# Designing a nanobody against Rof

The target is the bacterial transcriptional antiterminator Rof: MKSDYVPIACLLHEQFEYAVLKRAWLELVWRDEMGLELHGKVRPTDVYTQAGAEYLQGVTESDERVKIRLDLIGEARWGDSGEAFEGWDRPACRKPDSQD

Our starting nanobody, numbered sequentially along its chain: QVQLQESGGGLVQAGGSLTLSCAVSGLTSSIQAMGWFRQAPGKEREFVAAIRWRTGSTYYTDSVKGRFTISRDNAKNTVFLQMNSLKPEDTAVYYCAAIPPSRIYAIRDASYYDYWGQGTQVTVSS

Modelled complex:
Amino acid sequence: MKSDYVPIACLLHEQFEYAVLKRAWLELVWRDEMGLELHGKVRPTDVYTQAGAEYLQGVTESDERVKIRLDLIGEARWGDSGEAFEGWDRPACRKPDSQD
Amino acid sequence: QVQLQESGGGLVQAGGSLTLSCAVSGLTSSIQAMGWFRQAPGKEREFVAAIRWRTGSTYYTDSVKGRFTISRDNAKNTVFLQMNSLKPEDTAVYYCAAIPPSRIYAIRDASYYDYWGQGTQVTVSS
Repeated sequence: MKSDYVPIACLLHEQFEYAVLKRAWLELVWRDEMGLELHGKVRPTDVYTQAGAEYLQGVTESDERVKIRLDLIGEARWGDSGEAFEGWDRPACRKPDSQD
Repeated sequence: QVQLQESGGGLVQAGGSLTLSCAVSGLTSSIQAMGWFRQAPGKEREFVAAIRWRTGSTYYTDSVKGRFTISRDNAKNTVFLQMNSLKPEDTAVYYCAAIPPSRIYAIRDASYYDYWGQGTQVTVSS
């Protein structure tokens, strides 16, 4: 499962990081690792890397904890405005340290 | 107490049409989605159609696409299923169901629906 992680676009990653910073609620559509499509309103609490994959950690309005692999998120919208995240078709982030 | 009430079932000839409706009463807040499931004798209950309440996005099982249309009345927490071009294999008890607020859910999976109606029989004769 983790060996098949595909890094997401920089702009998407930045929007998830920003959502954590602002304690924003997101409306998400994602797949679990069995392929089941899930829907939910989630407040992200962290974005982190573990074993070669990137994850969104968050909570639901009923305080249920969720952990979602970033490359399995298919839709994200800001809960207050309903506006969709940008950048779904952009290239993945490039690490600047390979050039430094 | 949340209750769902289906209506509109009955007997119809193949190629005919029916409209099912489902009203929600006793609701405390907004629902996340409403859907229709059906169960033929001796078979497992299967997903038919659903609508996300906030967005109006609709979802259908493949066998009913183009024939069935789910819609809602935003003011009354009521959902409709327009069934056209009915076939004998559509014969089943049809159940309305709803997903409560503040929940992660899979819209096509019956196990995520907490509220269910009593069901209405749809019989399509050949």

Every structure and binding change here is a computer model's prediction rather than a measurement.

## The CDR3 loop

We begin by changing the binder from I to Y at position 104, in CDR3. What the model predicts for binding is impairment. Isoleucine nestles among the target's W30, L38, T60 and V66, whereas with tyrosine the model finds no convincing way to dock the binder. A bulky ring with a polar tip may fit this mostly hydrophobic patch poorly. The starting design stays as our baseline.

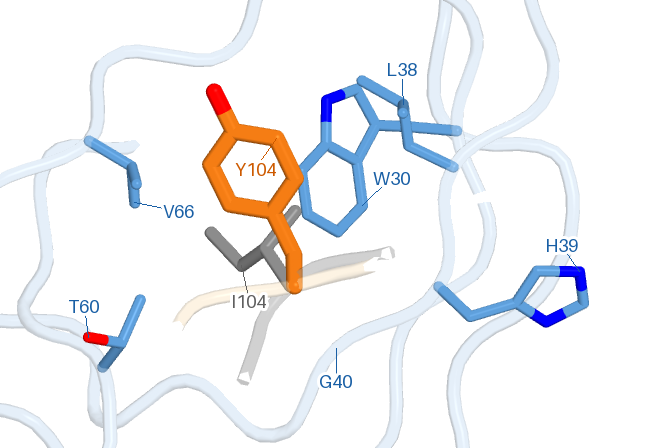
I to Y at position 104, with the old side chain in gray, the new one in orange, and target residues including W30, L38, T60 and V66 in blue. The close-ups each come from a single predicted structure, whose polar contacts are dashed; only those that persist from model to model count as bonds in the text.

Next door, Y to T at position 105 likely disfavors complex formation, and strongly. The tyrosine lies against the target's H39, and their backbones share a hydrogen bond. With threonine, the docking becomes uncertain. Threonine has the same backbone groups to offer, so I suspect the ring is what holds this arrangement together.

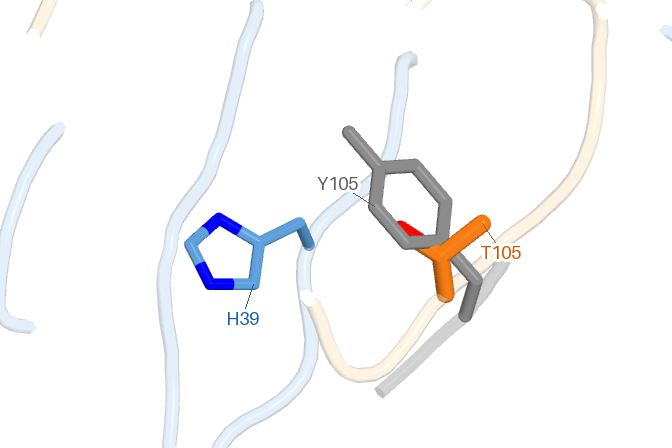
Y to T at position 105, beside the target's H39.

The variant with P to G at position 101 outperforms the baseline in predicted binding. Neither residue keeps a consistent contact with Rof, so we look elsewhere. The binder's R52 gains a salt bridge to the target's E27, and its R108 gains one to E37, while its S102 loses a hydrogen bond to E61. Trading rigid proline for flexible glycine may let the loop settle differently. This becomes our baseline.

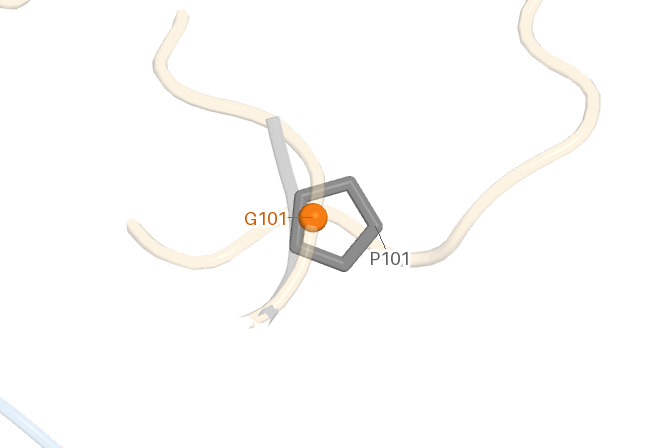
P to G at position 101, with no target residue near enough to draw.

Now we make two changes, S to G at position 102 and I to V at position 104. The expected result is enhanced binding. Where serine rested against the target's E61, glycine hydrogen-bonds through its backbone to T60 and S62. Valine keeps W30 and L38, gives up T60 and V66, and meets E64, adding a backbone hydrogen bond to it. The smaller residues may let the main chain approach more closely, although this variant cannot tell us which change matters. We carry both forward.

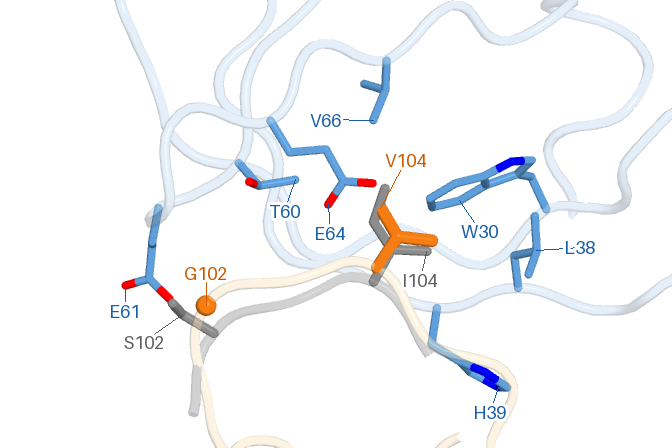
S to G at position 102 and I to V at position 104, near the target's W30, L38, T60, E61 and E64.

Further along, I to P at position 107 likely works against complex formation. Both side chains touch the target's H39, but over in CDR2 the binder's R54 loses a salt bridge to E61. Proline restricts the backbone and may shift the loop, though the local contacts give no clear explanation. We keep isoleucine.

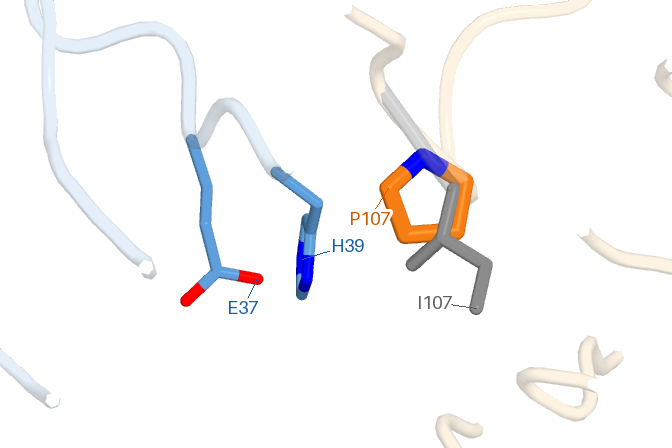
I to P at position 107, near the target's E37 and H39.

## CDR2 and the middle of CDR3

With T to L at position 55, in CDR2, predicted binding surpasses the baseline. Threonine only grazes the target's E27, while leucine lies against both E27 and R77. Charged side chains have hydrocarbon stems, and leucine plausibly covers them. The gain comes even though the binder's R52 loses its bridge to E27 and its R54 loses the one to E61. R54 also moves away from the target's K41, a like charge. Leucine joins the baseline.

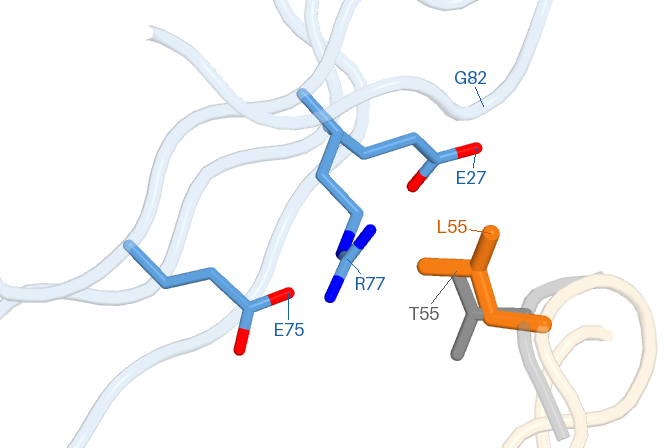
T to L at position 55, among the target's E27, E75, R77 and G82.

Back in CDR3, we change Y to N at position 105, and the model predicts a severe loss of binding. In place of tyrosine's side-chain and backbone contacts with the target's H39, we get no reliable docking. Asparagine can form hydrogen bonds, but a small polar group seems a poor substitute for a broad ring.

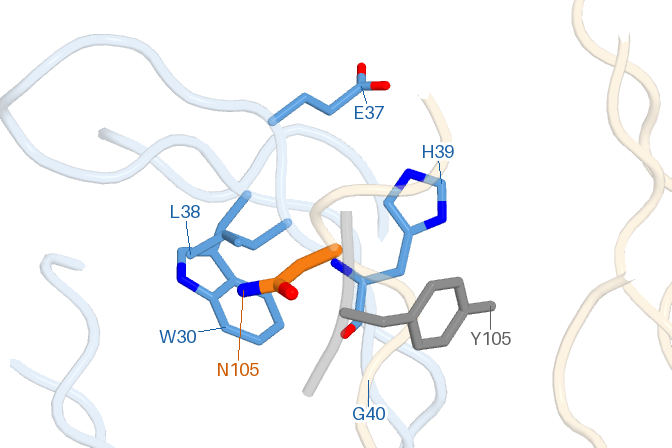
Y to N at position 105, laid onto the earlier design's pose near the target's L38, H39 and G40.

Together, L to N at position 55 and V to F at position 104 likely disfavor complex formation by a wide margin. Asparagine lets go of the target's E27 and R77. Phenylalanine keeps valine's contacts and also reaches T60 and V66, so touching more residues is no guarantee of a better design. The cost could lie in the missing leucine, in crowding by the ring, or in both.

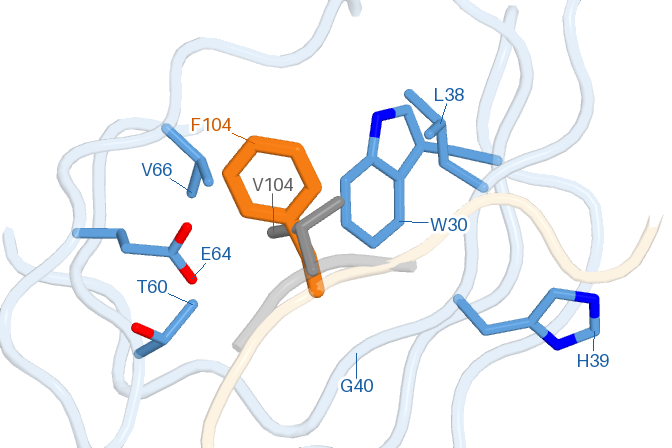
V to F at position 104, the CDR3 change in this pair, among the target's W30, L38, T60, E64 and V66.

## CDR3 beside the target's T60 to E64 stretch and L36

The variant with G to S at position 102 and I to L at position 107 underperforms the baseline in the model. Serine returns to the target's E61, and the backbone hydrogen bonds to T60 and S62 disappear. Leucine touches H39 just as isoleucine does. Meanwhile the binder's V104 slips off E64, and its R54 nears the target's K41 again. I suspect the serine, but the two changes are not tested separately.

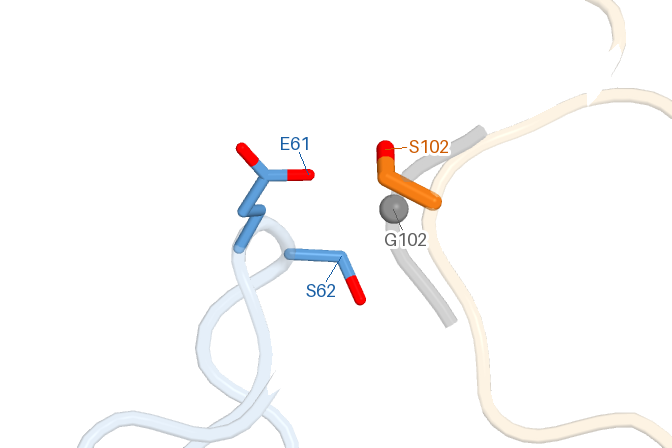
G to S at position 102, one of this variant's changes, beside the target's E61 and S62.

Now a single change, G to R at position 102. What follows is a large drop in predicted binding. Arginine leans on the target's E61 and forms a salt bridge with it, which sounds attractive. But glycine's backbone hydrogen bonds to T60 and S62 are gone, as is the one from the binder's V104 to E64. My inference is that a side chain here obstructs a close backbone fit, and pairing charges does not make up for that.

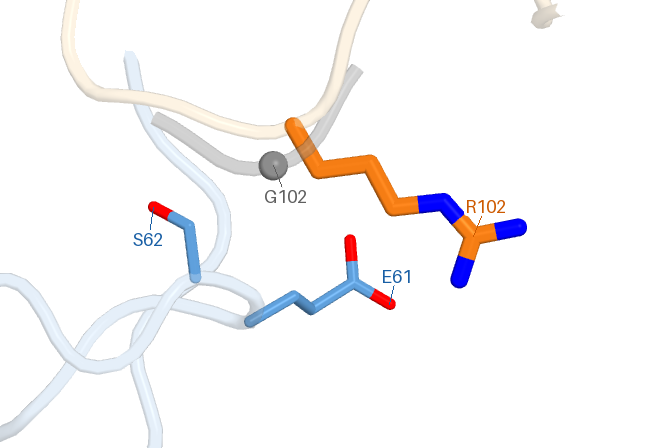
G to R at position 102, next to the target's E61 and S62.

Changing D to T at position 109 likely leaves complex formation about where it is. Aspartate has no lasting contact with Rof, and threonine only brushes the target's L36. The position seems too peripheral for this swap to matter, and we stay with aspartate.

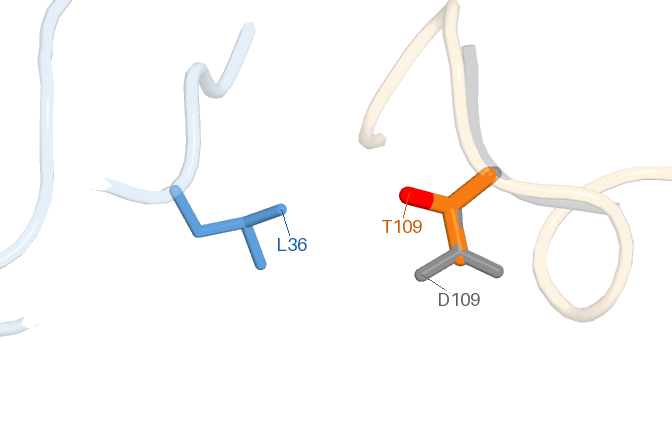
D to T at position 109, near the target's L36.

With R to N at position 103, computed binding falls short of the baseline. Either residue only skims the target's H39, G40, T60, S62 and E64. However, the neighboring V104 loses its hold on E64, and the binder's R54 approaches the target's K41. Arginine may help position the loop, or its charge may suit the acidic surface nearby. Its own contacts do not settle the question.

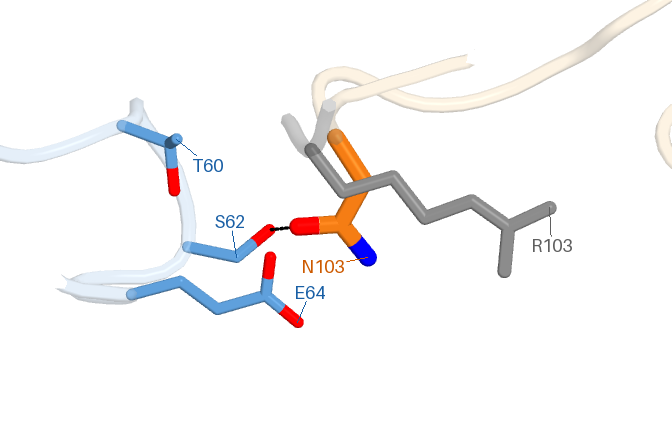
R to N at position 103, near the target's T60, S62 and E64.

## The CDR2 contact around E27 and the CDR3 contact around W30

We next combine L to K at position 55 with R to Y at position 103. The prediction is a sharp weakening of binding. Lysine forms a salt bridge with the target's E75, but it loses E27 and puts a positive charge against R77. Tyrosine makes only glancing contacts, much as arginine does, and the binder's V104 again parts from E64. Charge repulsion is a plausible cost, though either change could be responsible.

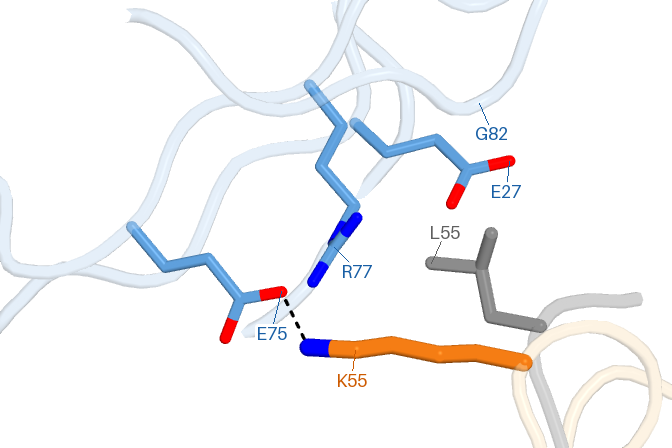
L to K at position 55, the CDR2 change in this pair, among the target's E27, E75, R77 and G82.

Pairing R to T at position 52 with V to S at position 104 likely has little net effect on complex formation. In the baseline, R52 forms a salt bridge with the target's E75, and threonine offers no contact in its place. Serine loses L38 but still touches W30, keeps the backbone hydrogen bond to E64 and adds one from its side chain. Both changes may be tolerated, or one may offset the other. The baseline stands.

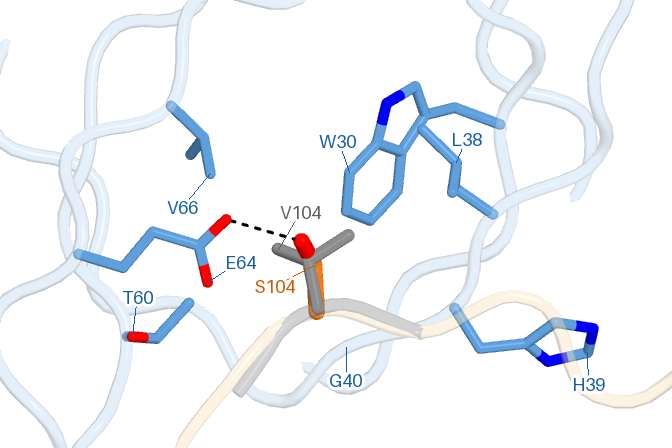
V to S at position 104, one of this variant's changes, near the target's W30, L38 and E64.

The variant with R to I at position 52 and L to G at position 55 trails far behind the baseline in predicted binding. Isoleucine exchanges the bridge to the target's E75 for contact with H39, glycine leaves E27 and R77 uncovered, and the binder's V104 loses side-chain contact with E64. Since the previous variant manages without R52, I lean toward the missing leucine as the cause, but this pair does not isolate it.

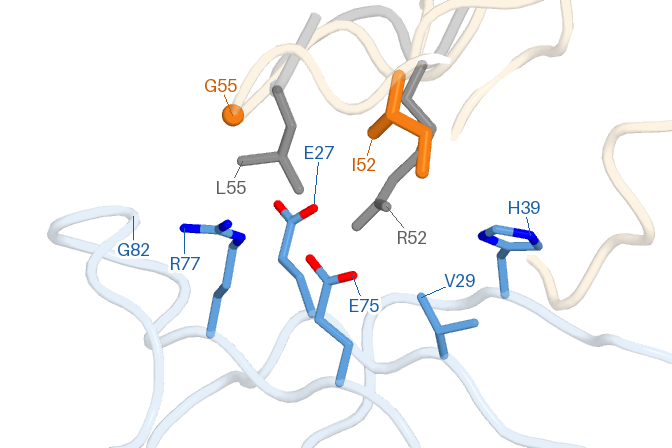
R to I at position 52 and L to G at position 55, near the target's E27, H39, E75 and R77.

We change the binder from Y to L at position 105, and the expected effect is a major impairment. Tyrosine's pairing with the target's H39 again gives way to a complex the model cannot place with any certainty. Hydrophobic bulk is apparently not enough. Taken with threonine and asparagine, this suggests a need for tyrosine's flat ring, and possibly its hydroxyl.

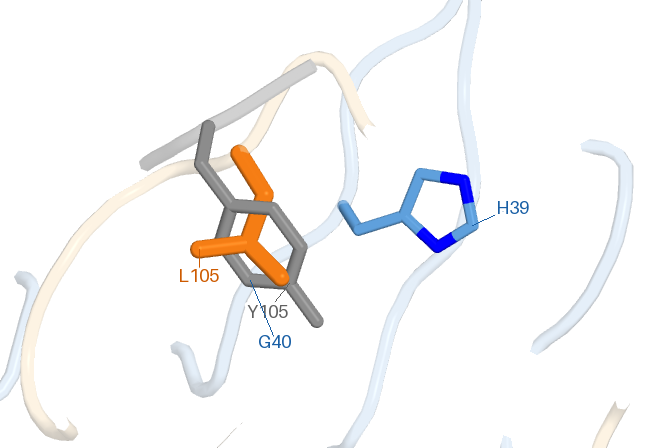
Y to L at position 105, beside the target's H39 and G40.

Going from V to I at position 104 likely leaves complex formation essentially unaffected. Isoleucine keeps the target's W30 and L38 and regains T60 and V66, while giving up E64 and the backbone hydrogen bond to it. The E64 contacts therefore look replaceable. This also suggests that the earlier gain from changing positions 102 and 104 together comes mainly from the glycine. We retain valine.

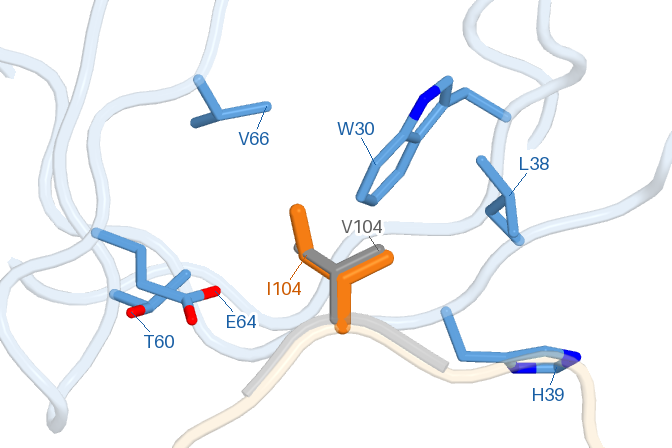
V to I at position 104, among the target's W30, L38, T60, E64 and V66.

## The whole interface

Our best design carries T to L at position 55, P to G at position 101, S to G at position 102 and I to V at position 104. Its predicted binding is far better than the starting design's, and the model is moderately confident in the interface.

Here is its sequence: QVQLQESGGGLVQAGGSLTLSCAVSGLTSSIQAMGWFRQAPGKEREFVAAIRWRLGSTYYTDSVKGRFTISRDNAKNTVFLQMNSLKPEDTAVYYCAAIPGGRVYAIRDASYYDYWGQGTQVTVSS

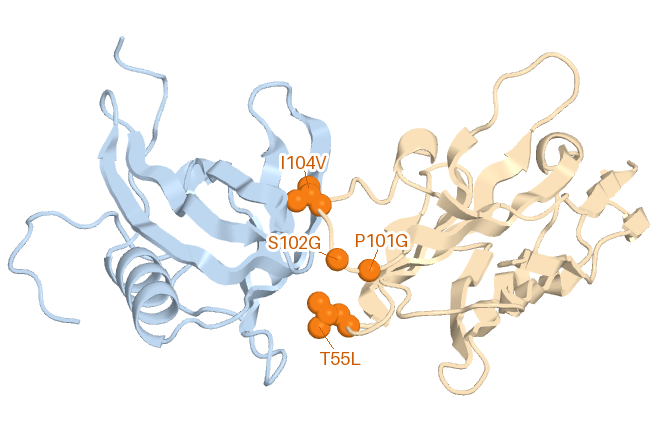
The final complex, with Rof in pale blue, the nanobody in pale orange, and side chains that differ from the start as orange spheres.

So what does Rof want from a binder? Above all, the predictions favor tyrosine at binder position 105, lying against the target's H39 and pairing with its backbone. They favor glycine at 102, where the main chain meets T60 and S62, and glycine over proline at 101. At 104, valine or isoleucine suits the patch around W30 and L38, and serine is tolerated in one combination. In CDR2, they favor the nonpolar reach of leucine at 55 across E27 and R77.

Around that core, the binder's Y59 and I107 flank the target's H39, its A106 rests on L36, its R108 pairs with E37, and its R54 hydrogen-bonds to the backbone of G79. Arginine is preferred at 103 despite its light contacts, while positions 52 and 109 appear to leave some freedom.

The predictions argue against replacing Y105, putting a side chain at 102, an aromatic ring at 104 or proline at 107, and giving up L55 for a polar residue or glycine, although some of that evidence comes from paired changes. Overall, they reward close backbone fit and well-sized side chains more consistently than added salt bridges.